# Nanobody swaps against a bacterial YceI-like protein

The target is a bacterial lipid/polyisoprenoid-binding YceI-like domain-containing protein.

Target sequence: MKKISLVIMLLLFTYAFAKPAPKMGCILAQQGKVIVNWTVYGEEKLGQEGKSSKVEFIPIQKEGTNFHQILVGSSIKADFQGKPLLAKFLHIQSKKRIARGPRHGIIIFNMTLNAVSNDVPMVYFYEKGKMRMKGHINLKDFKLSDKDSYTELSFGLDIHSIVCAVK

Starting nanobody, numbered sequentially: QVQLQESGGGLVQAGGSLRLSCAASGYPLLLYNMGWYRQAPGKEREFVAAIKIGGFTRYADSVKGRFTISRDNAKNTVYLQMNSLKPEDTAVYYCAARSLFEEGKIYWGQGTQVTVSS

In silico complex, binder last:
């Protein structure tokens, strides 16, 4: 009985030290304030700036091992000049890295504004947990203008590490 | 950071055309709003044309209808097509990159001479 128990304890001890090799890296989540800004360019020389007063990031997956997993299925709700703006993440069109530094590329959003939906490319820049995006829309494409009018959109999201395992 | 090199300048007769190129290295052009400026002898550097992300363009009144700015992100290059050139267009032309993500940062090329003879 005692000798069998010692052998079982030794086997359990070795099993406890045999690899659960933890997966490398960190778990990320979106945290903090989400920012939506714009500049509307008409025929005038200077653009008219604005900022959404209420902005909400709505993920399907609240945690992930990379920022793409946080963005998949997600939406940004905001207001644009008093009207609802909904930006649904569709996919990353291109993804590159500057040397060993920041990541950049193009994200495609399906954007609904004034009850009209269009796919909008956004240039993104991701560095040190900060996701920043910039793109353009034409207000004519959303039936908000009879003339060609360009709006520069900016999104700001913090997607940071919340816990890290073995380095 | 981004490095810019202009090319395509030279001597051309009035009414002629030139195409300037601005090749970028180190960083991709998609991270910048791009522009062209020019400086004639004894004058201040002046705005010529700009192209923003999404293809939005703006021109100085003096070149509107004659000059066309364009960009090719795959070639990391910005162009200025200059048509119907006038002697008043004689200047050193500079490419400029205004960072989208570094507030207030502007990067300049070395310039290329354009001379329009009458």
């Amino acid at each position: 009985m005692k000798k069998i128990s010692l052998v079982i304890m030794l086997l359990l001890f070795t099993y406890a030290f045999a690899k659960p090799a933890p997966k490398m890296g960190c778990i990320l989540a979106q945290q903090g304030k989400v920012i939506v800004n714009w500049t509307v360019y008409g025929e005038e020389k200077l653009g008219q700036e604005g900022k959404s007063s209420k902005v909400e990031f709505i993920p399907i997956q609240k945690e992930g091992t990379n920022f793409h997993q946080i963005l998949v299925g997600s939406s940004i709700k905001a207001d644009f000049q008093g009207k609802p703006l909904l930006a649904k993440f569709l996919h990353i069109q291109s993804k590159k890295r500057i040397a060993r530094g920041p990541r950049h590329g193009i994200i495609i959003f399906n954007m609904t504004l004034n009850a009209v939906s269009n796919d909008v490319p956004m240039v993104y820049f991701y560095e040190k947990g900060k996701m920043r995006m910039k793109g353009h829309i034409n207000l004519k494409d959303f039936k908000l203008s009879d003339k060609d009018s360009y709006t520069e959109l900016s999104f700001g999201l913090d997607i940071h590490s919340i816990v890290c395992a073995v380095k | 950071q981004v490095q810019l090199q202009e090319s395509g300048g030279g001597l051309v007769q009035a009414g002629g055309s030139l195409r300037l190129s601005c090749a970028a290295s180190g960083y991709p052009l998609l991270l910048y709003n791009m522009g062209w400026y020019r400086q004639a002898p004894g004058k201040e550097r002046e705005f010529v044309a700009a192209i923003k992300i999404g293809g939005f363009t703006r021109y100085a009144d003096s070149v509107k209808g004659r000059f066309t700015i364009s960009r090719d992100n795959a070639k990391n290059t910005v162009y200025l097509q200059m048509n119907s050139l006038k002697p008043e267009d004689t200047a050193v032309y500079y490419c400029a990159a205004r960072s989208l993500f570094e507030e207030g940062k502007i990067y300049w090329g070395q310039g290329t001479q354009v001379t329009v003879s009458s």

All structures and outcomes here are computed predictions, untested by experiment.

## The aromatic residues of CDR2 and CDR3

Does swapping the binder's F to L at position 56 weaken predicted binding?

Result: Yes, greatly. In the starting nanobody, F56 rests against target Y41 and Y150, whereas the mutant cannot be placed reliably on the target. Leucine is still hydrophobic, so these tyrosines may need the broad, flat surface of a ring. The starting nanobody remains the working design.

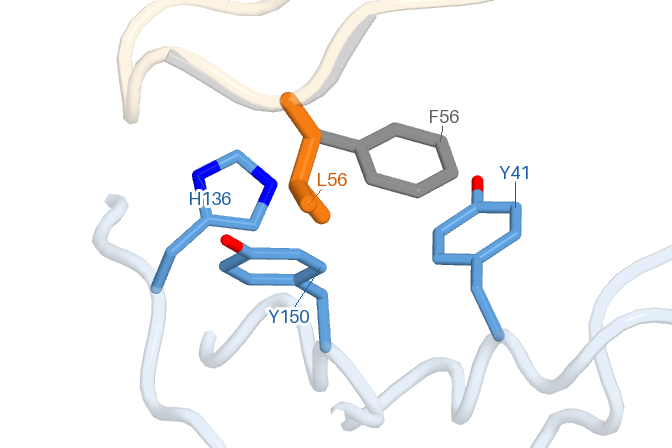
F to L at position 56, overlaid on the earlier pose, with the old side chain gray, the new one orange and target Y41, H136 and Y150 blue. In every panel, a dashed line is a polar contact in that particular model; only those that persist from model to model count as bonds in the text.

If F to V at position 101 were the only difference from the working design, would predicted binding remain the same?

Result: No, it would fall sharply. Binder F101 lies against target V123, F125, R132, M133 and K134 and makes a backbone hydrogen bond to R132. With valine, no dependable binding mode emerges, probably because the short side chain cannot span this patch. F101 stays.

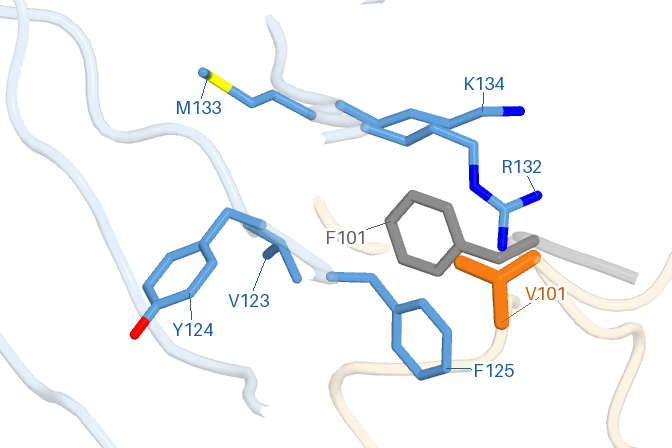
F to V at position 101, overlaid on the earlier pose beside target V123, F125 and R132.

How should a mutant with F to D at position 101 rank against the working design in predicted binding?

Result: Far below it. Again the binder has no convincing placement. Aspartate removes the ring and brings a charge that is costly to bury against target V123, F125 and M133. The positive R132 and K134 of the target apparently do not compensate, and the swap is dropped.

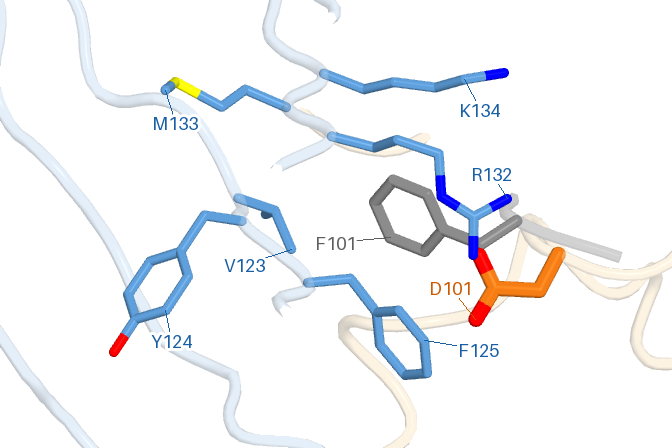
F to D at position 101, overlaid on the earlier pose beside target F125, R132 and K134.

## CDR1 and the base of CDR3

Does L to I at position 30 weaken modelled binding?

Result: No, it strengthens it. Binder L30 contacts target V123, and isoleucine keeps that contact while also reaching target I106. The two side chains are the same size, so branching closer to the backbone probably fits this hydrophobic spot better. I30 enters the working design.

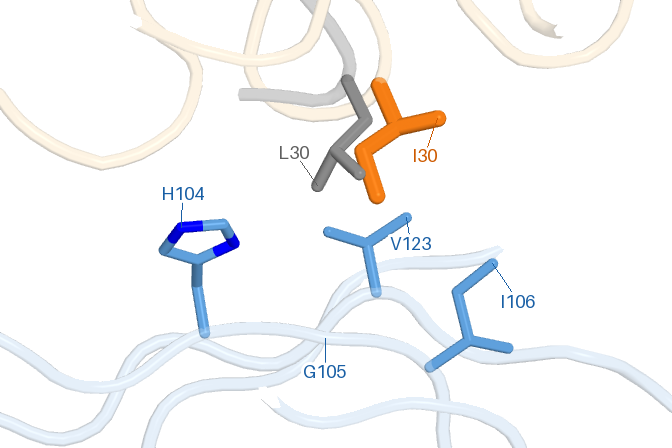
L to I at position 30, with target H104, I106 and V123.

With S to A at position 99 as the only change, would predicted binding remain the same?

Result: Yes, roughly. Neither residue holds a lasting contact with the target. Binder F56 picks up a contact with target I137, but this brings no clear benefit, and the working design keeps S99.

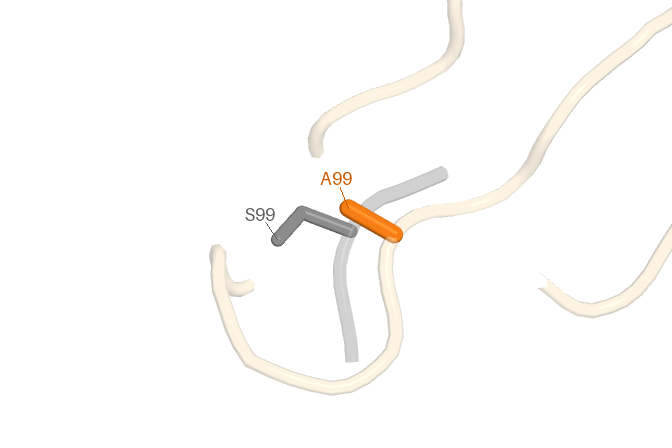
S to A at position 99, with no target residue close enough to draw.

Where should N to D at position 33 rank against the working design in computed binding?

Result: Far below it. Binder N33 has no persistent target contact, but aspartate puts a negative charge near target E152. Binder F101 also loses its backbone hydrogen bond to target R132. Repulsion may unsettle the interface in this setting, so the swap is not adopted.

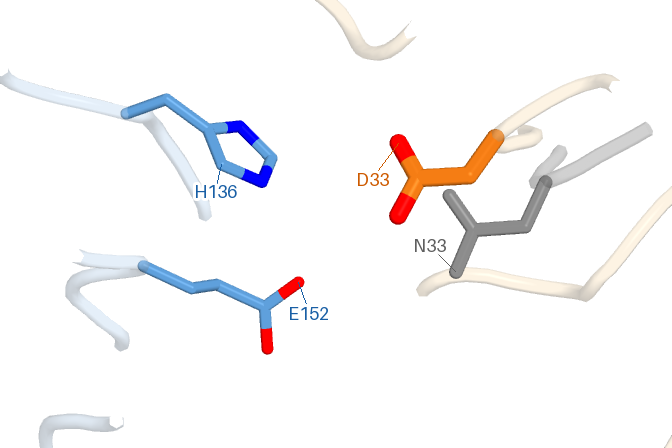
N to D at position 33, with target H136 and E152.

## The CDR1 and CDR2 surface

Do four swaps together weaken predicted binding: P to A at position 28, L to M at position 31, I to L at position 53 and G to Y at position 54?

Result: Yes, they do. Binder A28 only grazes target H104, where proline sits firmly, while M31 preserves leucine's contacts with target H104 and F125. Binder residue 53 shifts from target H136 to V123. Binder Y54 gives up glycine's backbone hydrogen bond to target H136 and merely brushes that residue, P121, M122 and V123.

The losses plausibly outweigh a new contact between binder Y27 and target P102, though no single swap can be blamed. None is kept.

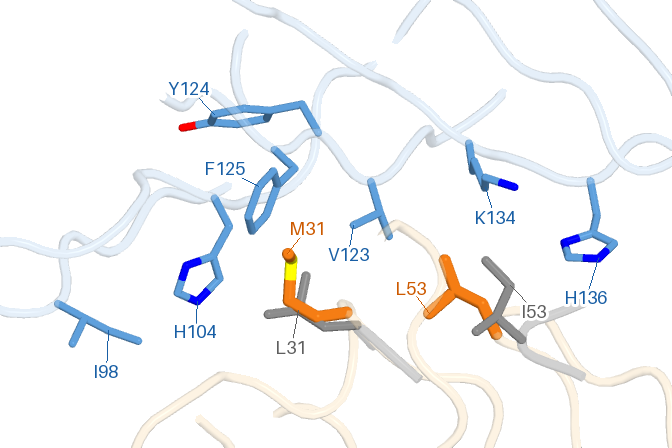
L to M at position 31 and I to L at position 53, with target H104, V123, F125 and H136.

If only F to V at position 56 were changed, would modelled binding hold steady?

Result: No, it would drop steeply. In the working design, F56 leans on target Y41, and with valine the binder finds no reliable position. Leucine and valine both do poorly here, which suggests that hydrophobicity cannot replace the ring's size and shape. F56 stays.

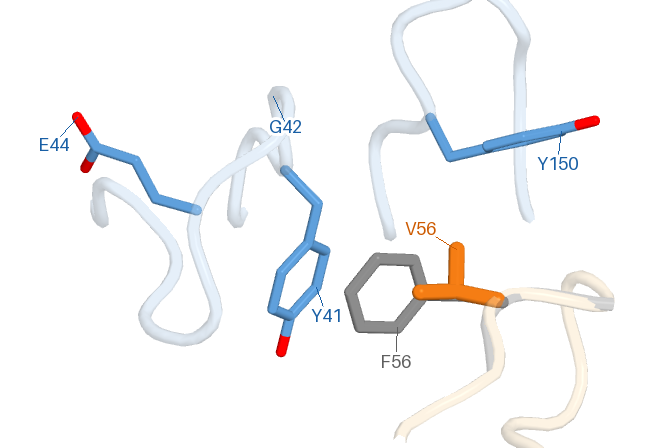
F to V at position 56, overlaid on the earlier pose beside target Y41 and Y150.

How should L to T at position 31 rank against the working design in predicted binding?

Result: Far below it. Binder L31 nestles against target H104 and F125, while the mutant's placement is uncertain. Threonine is shorter and more polar, and probably covers those rings poorly. L31 is retained.

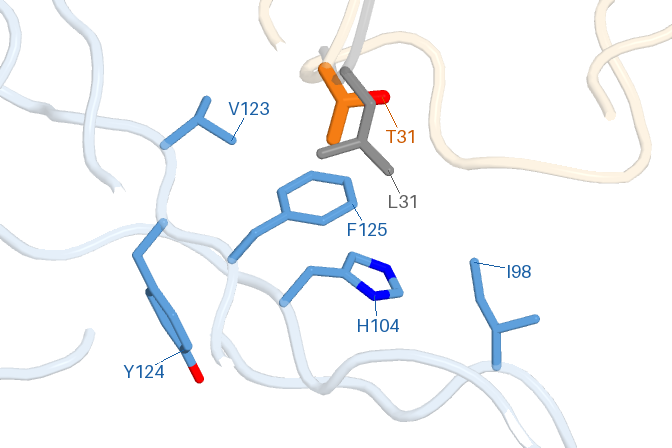
L to T at position 31, with target H104 and F125.

Is I to F at position 30 expected to weaken binding?

Result: Yes, severely. Binder I30 fits against target I106 and V123, but phenylalanine yields no trustworthy complex. Since both leucine and isoleucine are accommodated, the ring is probably too bulky for this spot. The working design keeps I30.

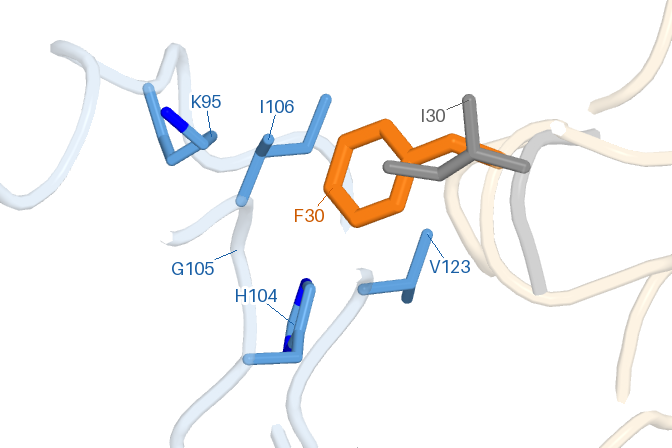
I to F at position 30, with target H104, I106 and V123.

## Across the binding loops

Would predicted binding remain the same with N to D at position 33, R to N at position 58, L to W at position 100 and E to D at position 103 combined?

Result: No, it would increase. Binder L100 makes a backbone hydrogen bond to target K134, whereas W100 spreads across target V123, Y124, F125, R132, M133 and K134. Its neighbour F101 gives up target V123 and the backbone hydrogen bond to R132.

Binder D33 again lies near the negative target E152, N58 only skims target K45 where arginine rests against it, and position 103 has no stable contact before or after. Target Y150 gains a contact with binder K52 and a backbone hydrogen bond with binder G54, while binder I53 loses target H136.

The broad tryptophan ring may contribute, but no mutant isolates it. All four swaps join the working design, including one that is unfavorable alone.

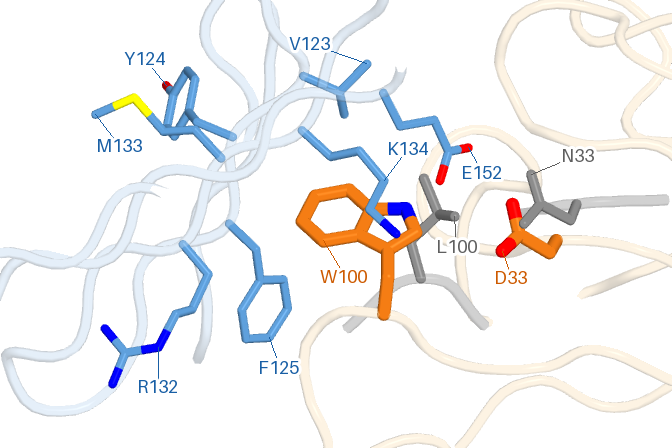
L to W at position 100 and N to D at position 33, with target V123, F125, K134 and E152.

In predicted binding, how should a mutant rank against the working design if it carries I to P at position 30, I to L at position 53, Y to F at position 59 and F to K at position 101?

Result: Far below it. Before the swaps, binder I30 contacts target V123, I53 contacts target K134, Y59 grazes target K45 and F101 meets target F125. Afterwards there is no credible arrangement to inspect. Proline may distort CDR1, and lysine brings positive charge toward target R132 and K134, but these effects cannot be separated. All four are discarded.

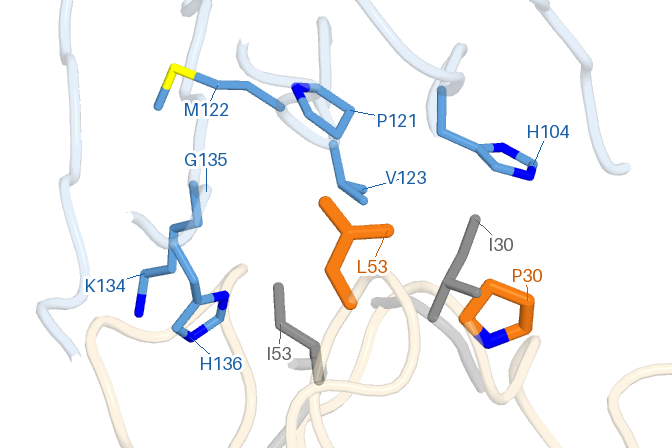
I to L at position 53 and I to P at position 30, with target H104, V123, K134 and H136.

## CDR3 and the CDR2 turn

Does S to A at position 99 weaken predicted binding in the present working design?

Result: No, it strengthens it. Position 99 still has no sustained target contact with either residue. Elsewhere, binder K64 no longer sits close to the like-charged target K45, which may help, but local contacts do not explain the gain. A99 is carried forward. Its earlier neutral outcome suggests that a swap's value depends on the surrounding sequence.

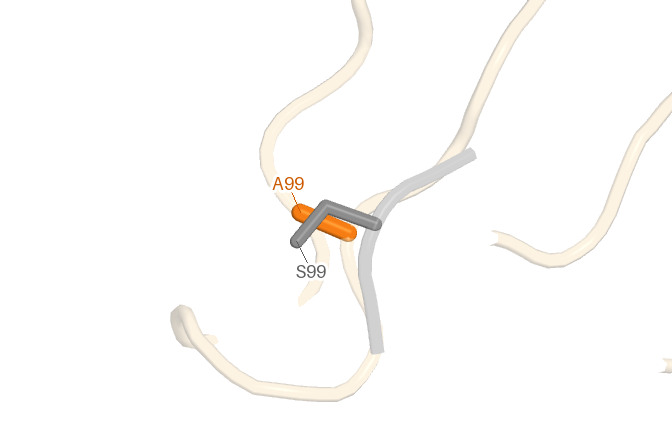
S to A at position 99, with no target residue near enough to show.

If I to T at position 53 were the sole difference, would computed binding remain the same?

Result: Yes, about the same. Binder I53 lies along target K134, whereas threonine only brushes target V123, and binder K52 comes near the positive target K134. These changes look unfavorable and do not explain the level outcome, though the isoleucine contact may simply matter little. I53 stays.

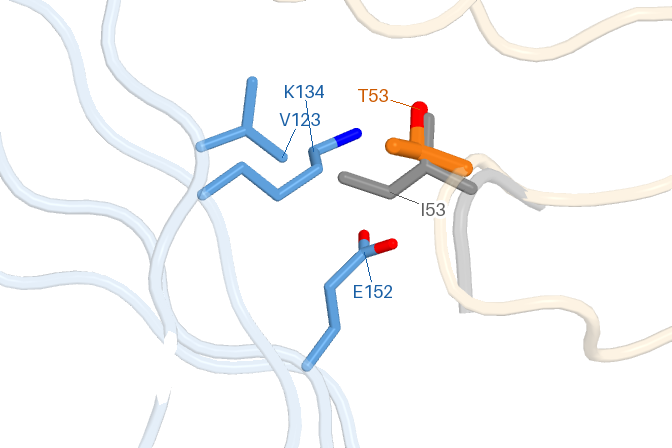
I to T at position 53, with target V123, K134 and E152.

Where should G to D at position 54 rank against the working design in modelled binding?

Result: Far below it. Binder G54 lightly touches target H136 and Y150, and the mutant has no well-defined placement. A side chain may crowd this turn or strain its backbone, and a negative one could also repel target E152. Glycine is kept.

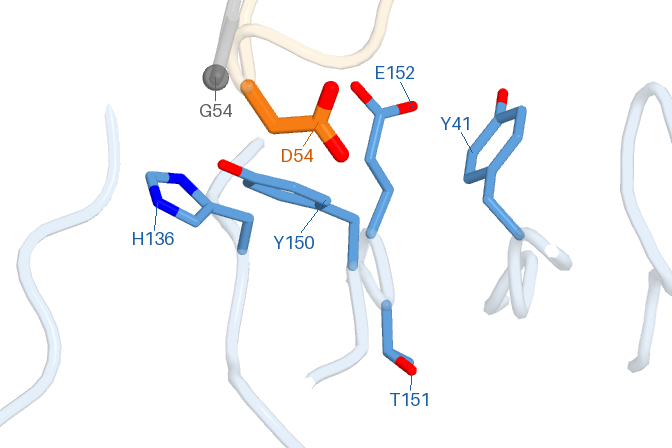
G to D at position 54, overlaid on the earlier pose beside target H136, Y150 and E152.

Is predicted binding weakened by combining I to N at position 53, R to E at position 98, A to S at position 99 and W to L at position 100?

Result: Yes, greatly. In the working design, I53 meets target K134, W100 covers target V123, R132, M133 and K134, and binder R98 and A99 have no regular contact. The mutant cannot be positioned with confidence. Losing the tryptophan is a plausible cause, but the charge reversal at position 98 and the other swaps may share responsibility. None is adopted.

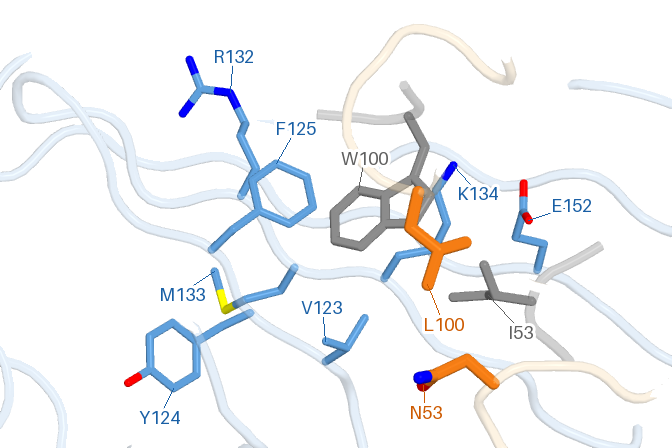
W to L at position 100 and I to N at position 53, with target V123, R132, M133 and K134.

## The whole interface

The best design overall carries I30, D33, N58, A99, W100 and D103. It ranks far above the start in predicted binding, and its interface is modelled with confidence.

Final sequence: QVQLQESGGGLVQAGGSLRLSCAASGYPLILYDMGWYRQAPGKEREFVAAIKIGGFTNYADSVKGRFTISRDNAKNTVYLQMNSLKPEDTAVYYCAARAWFEDGKIYWGQGTQVTVSS

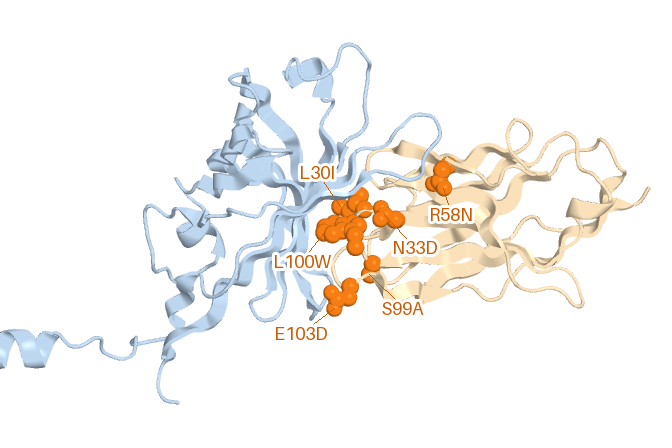
The final complex, with the target pale blue, the binder pale orange and side chains that differ from the start as orange spheres.

The predictions favor a binder that covers the target's strands with aromatic and aliphatic side chains. In CDR3, W100 lies over target V123, R132, M133 and K134, while F101 meets target F125 and R132 and makes a backbone hydrogen bond to target K130. In CDR1, they favor medium-sized hydrophobic residues, with I30 against target H104 and V123 and L31 against target H104 and F125. Binder Y27 and P28 extend this surface toward target I98.

In CDR2, they favor a ring at position 56 against target Y41 and Y150, and glycine at position 54. Binder K52 hydrogen-bonds to target Y41, and position 53 tolerates threonine.

Binder A99 helps only in the later background. Binder D33 forms a salt bridge with target K134 in the final model, but remains near target E152 and is unfavorable when introduced alone.

The predictions argue against smaller aliphatic residues at binder positions 56 and 101, aspartate at 54 or 101, a bulky ring at 30 and a short polar side chain at 31.